# Interface swaps in an antibody Fv against a Roadblock/LAMTOR2 domain

The target is a Roadblock/LAMTOR2 domain-containing protein from unclassified Acidobacteriota, represented by this sequence: MRSVLQEVLDRIPGSLGAAVVGLDGIPVEKVSARPGFSIDLASAEAIGVIKRAVASMRDRPAGDLEELSITGKSGLTVLRALGSDYYLCVVVGPDGIPGRARYEAWRAGLQLQEAIG

The binder is an antibody Fv that starts as: VH: DVQLQESGPSLVKPSQTLSLTCSVTGDSLSEMAWSWIRKFPGNRLEYMGYVFSDGYTEYNPSLKSRISITRDTSKNQYYLDLNSVTTEDTATYYCANGPPKYWGQGTLVTVSA VL: DIVLTQSPATLSVTPGNSVSLSCRASQSVSSRLHWYQQKSHESPRLLIKYASTRESGIPSRFSGSGSGTDFTLSINSVETEDFGMYFCQQDRGVPDTFGGGTKLEIK

Predicted starting complex, target first:
Amino acid sequence: MRSVLQEVLDRIPGSLGAAVVGLDGIPVEKVSARPGFSIDLASAEAIGVIKRAVASMRDRPAGDLEELSITGKSGLTVLRALGSDYYLCVVVGPDGIPGRARYEAWRAGLQLQEAIG
Amino acid sequence: DVQLQESGPSLVKPSQTLSLTCSVTGDSLSEMAWSWIRKFPGNRLEYMGYVFSDGYTEYNPSLKSRISITRDTSKNQYYLDLNSVTTEDTATYYCANGPPKYWGQGTLVTVSA
Amino acid sequence: DIVLTQSPATLSVTPGNSVSLSCRASQSVSSRLHWYQQKSHESPRLLIKYASTRESGIPSRFSGSGSGTDFTLSINSVETEDFGMYFCQQDRGVPDTFGGGTKLEIK
């Protein structure tokens, strides 16, 4: 699991960190690209947003949440569902390429879903 | 499951553009990326590139300025354009889903004067 | 590009015997090494993903092992339907690359 997360960082220029996070906001596994970046804080904040999105979709015909991305002037966060209980969180700085980040998160999600079983 | 079918010309002249279509049928809603792979005479396979669901593309650097992969979601079709072909582009061309699991049958394209 | 070298180029085997096919990467691909079978006039078929995980529907006589640079596809008790080409593929580095293939043929 950690090696998959490290591969995500290696394949996305400008990535800051990645984690597999439960809905309680606690990372099951994590990696950071640099010591000054807190993937723990980013993950906890992202799960708060995820919980609101999931609650909003519960009674809708749109189906389950698969992906959410948050773009701001300081960068991009991609959140991709790993089944119903976990999320892949990938954080990319302002110089990152959003399309690469979303693709690599999806690709890593396939591999991580197999590992979680 | 997903089924893929390549279509297009089997013969292309040097310096022209090779254009192929991949038509996708079956349960494709969960598939997020589509790729092109070619097999040269002598069984050498080359990954050419992909297009992702949001339109993002990545190409093999060896093909970088000659290749374009595009999509038409309303037709559930994906396209390969390879510019300025030479006889070295003679190959069987396959379309496939993102991690290649589902492959088309392949179409032989010969580049010859 | 990461070069994948498959050996042997051709492997002749009597049905019922077991074989091993080798794939060596020019640099580490971790476990991002996948195995395909391609029979004459057919599309490639995914057998093993991530070095050792058998794809759904693939017979248990197929198994994969290895990590880093050295990988093996094993076929226990080869059946007549197993003859054809076998390719390894890596997707750790950009671009994805394939090995040159091993032809499995009847002895």

The site is largely helical. In the starting model, the heavy chain covers target Tyr103 and Trp106 and the nearby Arg100 and Arg102, while the light chain faces a polar surface that includes Glu7, Asp10, Arg11, Arg107, Gln111 and Glu114.

Binder residues carry the prefix H: or L: and are numbered sequentially along each chain, while target residues have no prefix. Each mutant is made from, and compared with, the best design so far, called the parent sequence. However believable, the structures and binding effects are computed and have not been measured.

## L:aspartate 96 to tyrosine

This CDR-L3 swap is predicted to weaken binding greatly. L:Asp96 forms a salt bridge with Arg107, and the mutant has no reliable bound model. Lost charge and added bulk are both plausible causes.

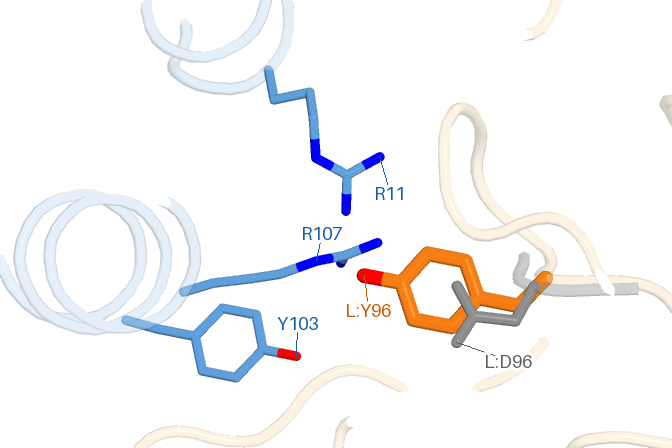
L:aspartate 96 (gray) to tyrosine (orange), laid onto the parent pose, with target Arg11, Tyr103 and Arg107 in blue. These views use one predicted model apiece and draw its polar contacts as dashes; the text counts only contacts that most of the models share.

## H:phenylalanine 52 to tyrosine, L:threonine 53 to asparagine, L:aspartate 91 to serine

With these three swaps, the mutant scores far below the parent sequence. H:Phe52 in CDR-H2 rests against Arg102, Tyr103 and Trp106, L:Asp91 in CDR-L3 pairs with Arg107, and L:Thr53 only grazes Glu114. The mutant's placement is uncertain, and no single swap can be blamed.

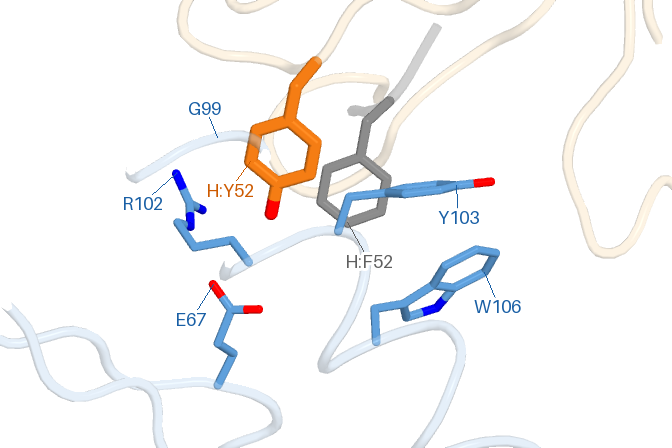
H:phenylalanine 52 to tyrosine, beside target Arg102, Tyr103 and Trp106.

## H:tyrosine 50 to tryptophan, H:phenylalanine 52 to methionine, L:aspartate 91 to tryptophan

This combination ranks much lower. It alters two rings that meet Tyr103 and replaces an acidic partner of Arg107 with a large indole. No dependable pose emerges, so crowding is only a possible explanation.

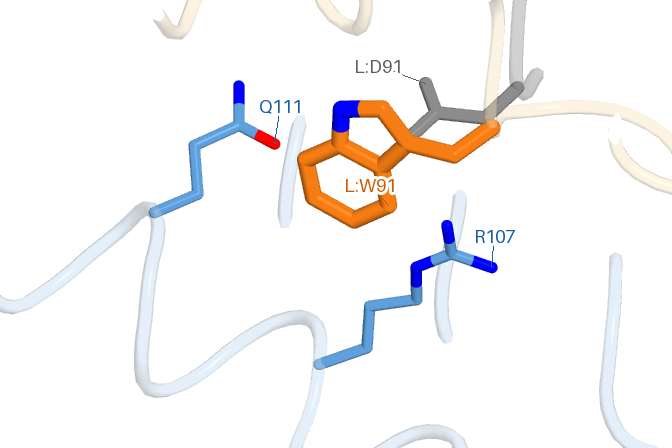
L:aspartate 91 to tryptophan, with target Arg107 and Gln111.

## H:tyrosine 56 to lysine, H:glycine 98 to arginine, L:lysine 49 to tyrosine

Together these swaps are predicted to diminish binding sharply. In the parent sequence, H:Tyr56 lies over Ile97, Gly99 and Arg100, H:Gly98 brushes Trp106, and the framework residue L:Lys49 forms a salt bridge with Glu114. The mutant cannot be placed with confidence, perhaps because it removes that bridge and brings positive charges toward an arginine-rich helix.

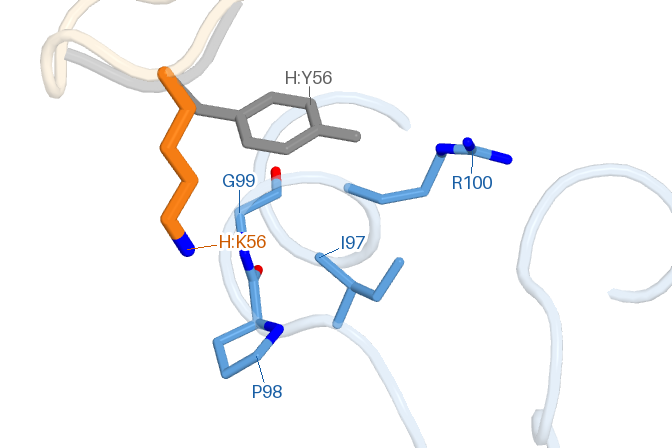
H:tyrosine 56 to lysine, overlaid on the parent pose near target Ile97, Gly99 and Arg100.

## H:tyrosine 56 to isoleucine

Isoleucine at this CDR-H2 position scores far below tyrosine. The original residue both packs against Arg100 and hydrogen-bonds to it, whereas the mutant lacks a trustworthy pose. A shorter, branched side chain probably cannot cover the same patch as the flat ring.

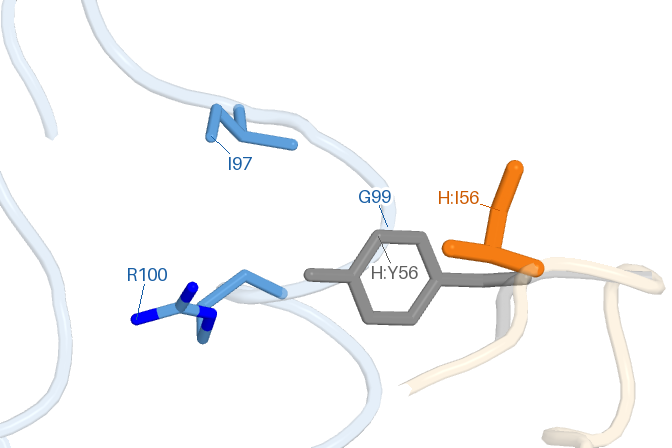
H:tyrosine 56 to isoleucine, set on the parent pose with target Ile97, Gly99 and Arg100.

## L:aspartate 91 to glutamine

The glutamine mutant ranks lower. It still packs against Arg107, but the salt bridge becomes a hydrogen bond and the backbone hydrogen bond moves from Arg107 to Arg11. Nearby, L:Arg32 loses Gln111, pairs with Glu104 and comes close to the like-charged Arg11, while H:Pro99 leaves Trp106. The longer side chain may be unsettling its neighbours.

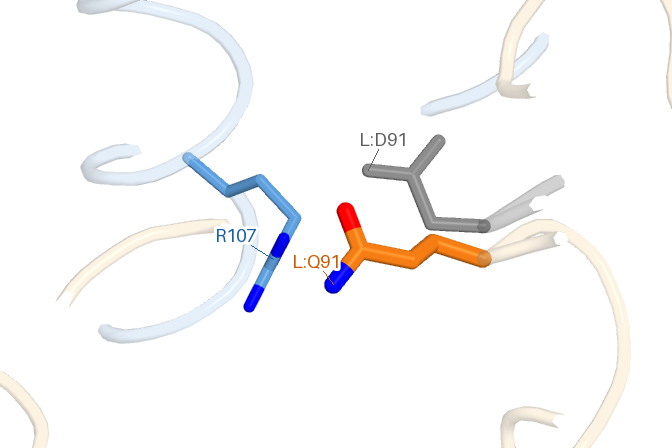
L:aspartate 91 to glutamine, beside target Arg107.

## H:phenylalanine 52 to histidine

Histidine here is predicted to weaken binding severely. No convincing complex is obtained. A smaller, more polar ring presumably makes a poorer partner for Tyr103, Trp106 and the side chain of Arg102.

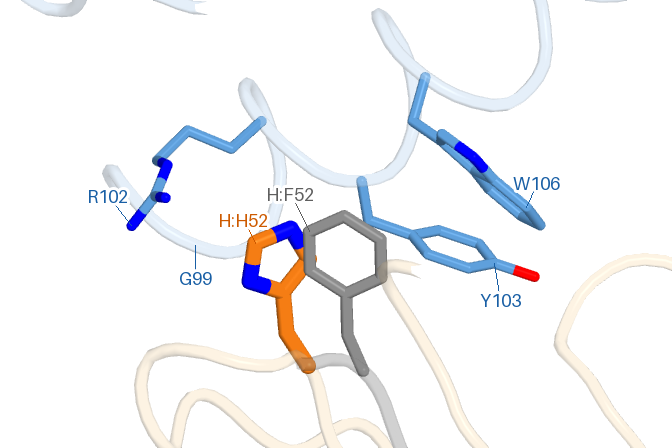
H:phenylalanine 52 to histidine, among target Gly99, Arg102, Tyr103 and Trp106.

## H:phenylalanine 52 to tryptophan

Tryptophan at the same position ranks far lower too, again without a reliable pose. Aromatic character alone is apparently insufficient, and the size and shape of the ring seem to matter.

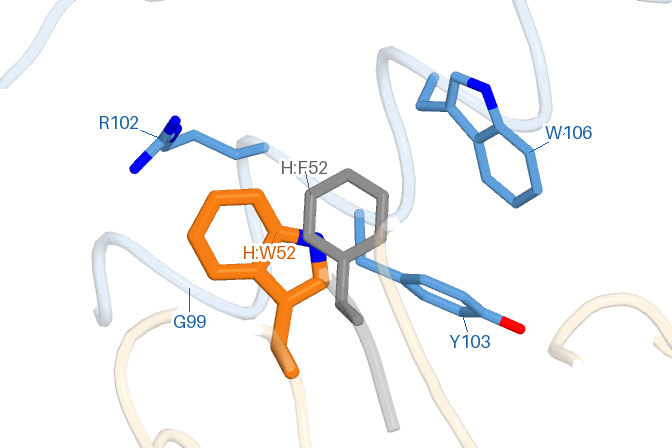
H:phenylalanine 52 to tryptophan, among target Gly99, Arg102, Tyr103 and Trp106.

## H:phenylalanine 52 to tyrosine, H:proline 99 to tyrosine, L:aspartate 96 to asparagine

This mutant scores below the parent sequence. It adds a hydroxyl to H:Phe52, replaces the CDR-H3 proline that touches Trp106 and Leu110, and neutralizes a partner of Arg107. Its bound geometry is unresolved, so contacts cannot apportion the loss.

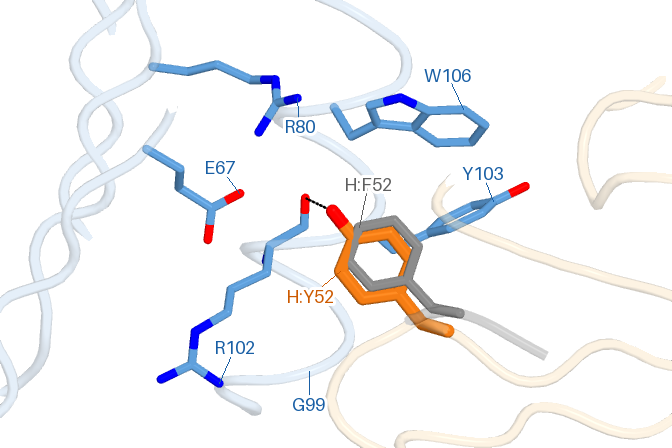
H:phenylalanine 52 to tyrosine, with target residues including Arg102, Tyr103 and Trp106.

## H:glutamate 58 to arginine

Reversing this CDR-H2 charge is predicted to diminish binding greatly. H:Glu58 forms a salt bridge with Arg100, so arginine would likely turn attraction into repulsion, although the mutant's model is too uncertain to show it.

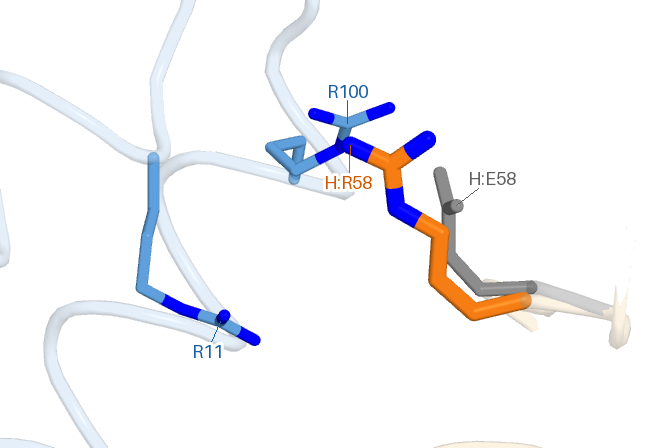
H:glutamate 58 to arginine, laid onto the parent pose with target Arg11 and Arg100.

## L:arginine 32 to asparagine

This CDR-L1 swap is predicted to strengthen binding, and the mutant becomes the parent sequence. L:Arg32 forms a salt bridge with Glu7 and a hydrogen bond with Gln111, but it also sits near the positive Arg107. Asparagine simply hydrogen-bonds to Glu7. Relief of repulsion may outweigh the costs, which include the loss of the L:Arg92 bridge to Glu7 and a close approach between the acidic L:Asp91 and Glu7.

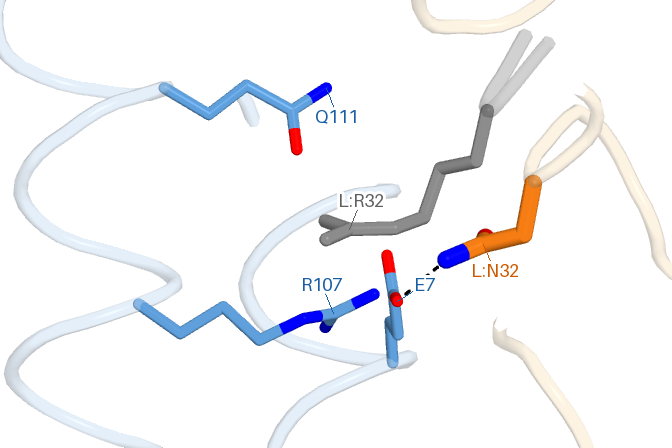
L:arginine 32 to asparagine, with target Glu7, Arg107 and Gln111.

## H:methionine 32 to leucine, H:phenylalanine 52 to tryptophan, H:tyrosine 56 to threonine

These swaps rank lower than the new parent sequence. H:Leu32 in CDR-H1 touches Tyr103 as well as Trp106, but H:Trp52 trades Arg102 and Trp106 for Gly99 and Arg100, and H:Thr56 scarcely reaches Ile97. The indole seems to occupy ground vacated by the tyrosine. New hydrogen bonds from H:Ser53 and H:Asp54 apparently do not offset the lost packing, including that of H:Ala33 on Trp106 and H:Tyr50 on Tyr103.

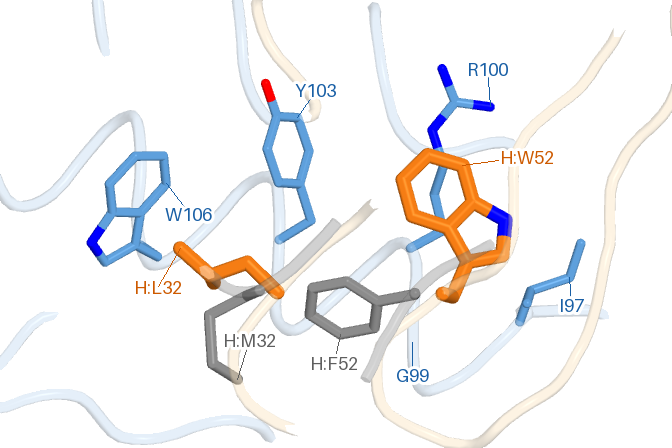
H:phenylalanine 52 to tryptophan and H:methionine 32 to leucine, with the parent laid onto the new pose near target Arg100, Tyr103 and Trp106.

## H:glycine 98 to methionine, L:asparagine 32 to proline, L:aspartate 91 to glutamine

A large weakening of binding is predicted for this set. Proline cannot donate the hydrogen bond to Glu7, methionine adds bulk near Trp106, and glutamine has already fared poorly alone. Without a credible pose, all three remain suspects.

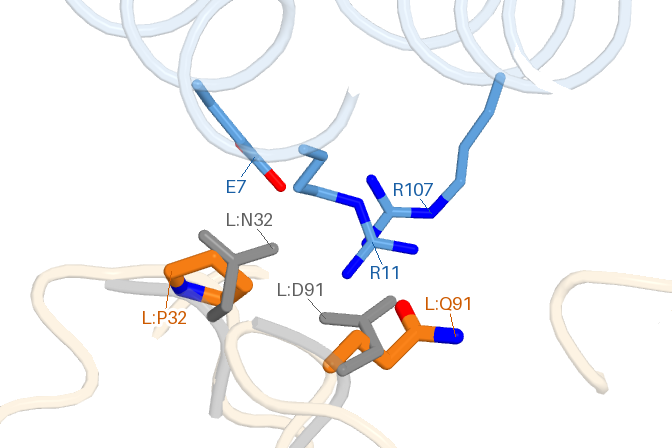
L:aspartate 91 to glutamine and L:asparagine 32 to proline, on the parent pose with target Glu7, Arg11 and Arg107.

## H:glutamate 58 to aspartate, L:asparagine 32 to serine, L:aspartate 91 to threonine

This trio is predicted to boost binding, and all three swaps enter the parent sequence. H:Asp58 keeps the salt bridge to Arg100, and L:Ser32 keeps the hydrogen bond to Glu7. L:Thr91 gives up Arg107 but hydrogen-bonds to Glu7, where aspartate presented a like charge. L:Tyr50 gains contacts with Val4 and Glu7, and L:Lys49 with Gln111, although H:Pro99 leaves Trp106. Better pairing around Glu7 is a reasonable explanation, but no swap is isolated.

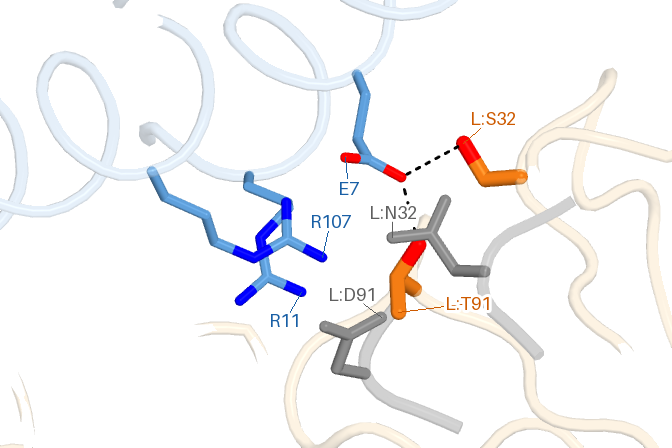
L:aspartate 91 to threonine and L:asparagine 32 to serine, with target Glu7, Arg11 and Arg107.

## H:alanine 33 to proline, H:aspartate 54 to asparagine, L:threonine 91 to valine

The mutant carrying these swaps scores far below its parent. H:Ala33 nestles against Tyr103 and Trp106, H:Asp54 pairs with Arg102, and L:Thr91 bonds to Glu7. No firm pose is found, and the constrained backbone, missing charge or missing hydroxyl could each contribute.

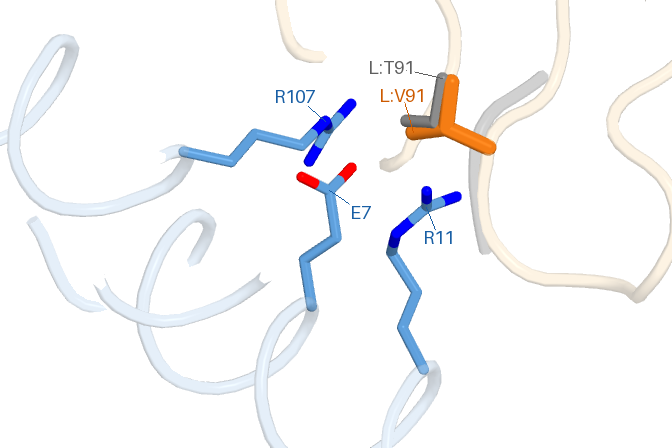
L:threonine 91 to valine, overlaid on the parent pose with target Glu7, Arg11 and Arg107.

## L:arginine 92 to tyrosine

This CDR-L3 swap is predicted to diminish binding steeply. Tyrosine touches Glu7 and Asp10 and gains a backbone hydrogen bond with Arg11, but the salt bridge to Asp10 becomes a hydrogen bond. The binder shifts, and L:Lys49 and L:Tyr50 lose their recently gained contacts. The charge pair probably helps hold the light chain in position.

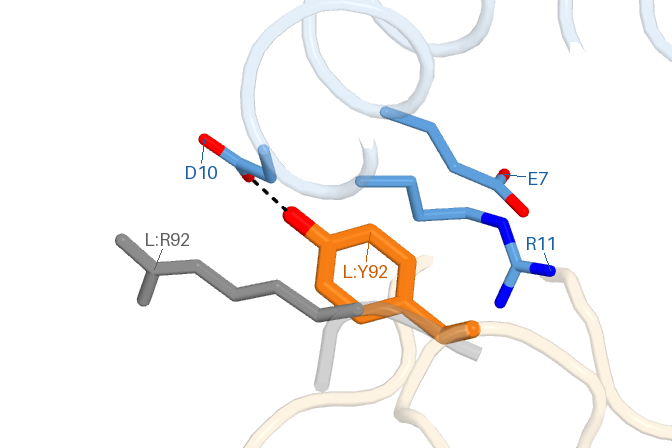
L:arginine 92 to tyrosine, beside target Glu7, Asp10 and Arg11.

## L:serine 32 to asparagine, L:threonine 91 to aspartate, L:valine 94 to isoleucine

This mutant ranks level with the parent sequence and is not carried forward. L:Asn32 bonds to Glu7 and L:Ile94 rests on Arg11, as their predecessors do. L:Asp91 regains both its bridge to Arg107 and its unfavourable proximity to Glu7, while L:Lys49 and L:Tyr50 lose contacts. The two polar arrangements seem comparable, which cautions against crediting the earlier gain to serine and threonine alone.

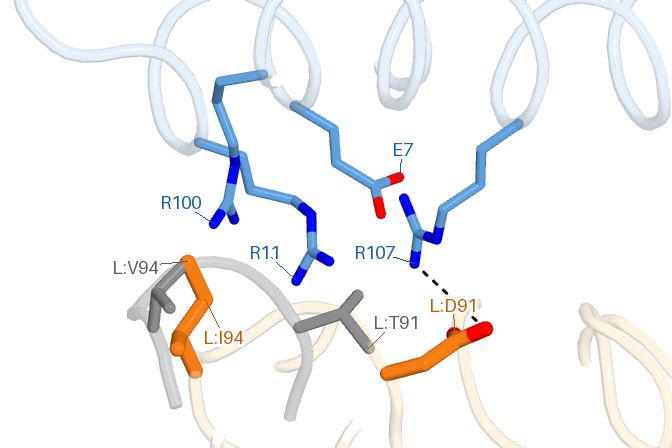
L:threonine 91 to aspartate and L:valine 94 to isoleucine, with target Glu7, Arg11, Arg100 and Arg107.

## H:tyrosine 56 to histidine, L:lysine 49 to serine, L:tyrosine 50 to phenylalanine

Jointly, these swaps score far below the parent sequence. H:His56 retains only Ile97, and L:Ser49 has no stable contact to replace those with Gln111 and Glu114. In CDR-L2, L:Phe50 keeps Gln111 but leaves Ser3, Val4 and Glu7 for Arg107. The binder moves, taking H:Ala33 and H:Phe52 off Trp106, possibly because several anchors go at once.

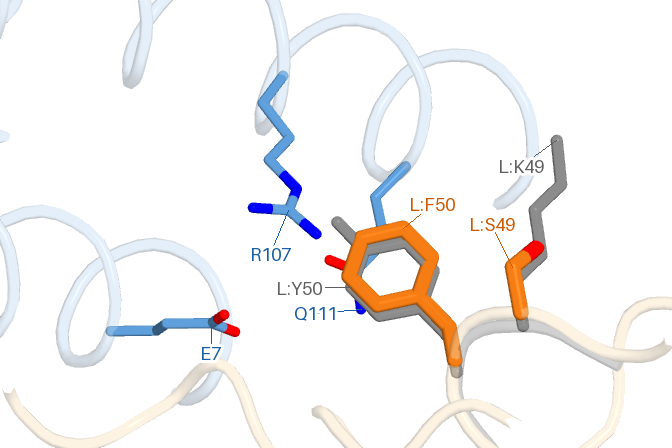
L:tyrosine 50 to phenylalanine and L:lysine 49 to serine, with the parent laid onto the new pose near target Glu7, Arg107 and Gln111.

## The resulting design and the target's preferences

The best design carries H:glutamate 58 to aspartate, L:arginine 32 to serine and L:aspartate 91 to threonine: VH: DVQLQESGPSLVKPSQTLSLTCSVTGDSLSEMAWSWIRKFPGNRLEYMGYVFSDGYTDYNPSLKSRISITRDTSKNQYYLDLNSVTTEDTATYYCANGPPKYWGQGTLVTVSA VL: DIVLTQSPATLSVTPGNSVSLSCRASQSVSSSLHWYQQKSHESPRLLIKYASTRESGIPSRFSGSGSGTDFTLSINSVETEDFGMYFCQQTRGVPDTFGGGTKLEIK

It ranks far higher than the start, and its interface is predicted with moderate confidence.

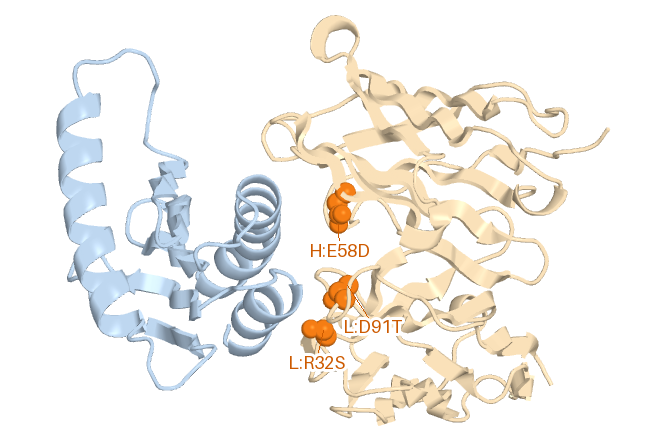
The final complex, with the target pale blue, the binder pale orange and side chains that differ from the start as orange spheres.

The predictions favour closely fitted rings on the heavy chain: phenylalanine at H:52 against Arg102, Tyr103 and Trp106, and tyrosine at H:56 over Ile97, Gly99 and Arg100. Around them they favour complementary charges, namely an acid at H:58 for Arg100, arginine at L:92 for Asp10, and aspartate at L:96, which pairs with Arg107 initially and Arg11 in the final model. H:Asp54, L:Lys49 and L:Tyr50 also appear useful, though they are changed only in combinations.

Near Glu7, the models prefer compact polar residues, with serine and threonine at L:32 and L:91 faring about as well as asparagine and aspartate. They argue against positive charges facing the target's arginines, long or bulky side chains at L:91 and L:96, and replacement of the rings at H:52 and H:56.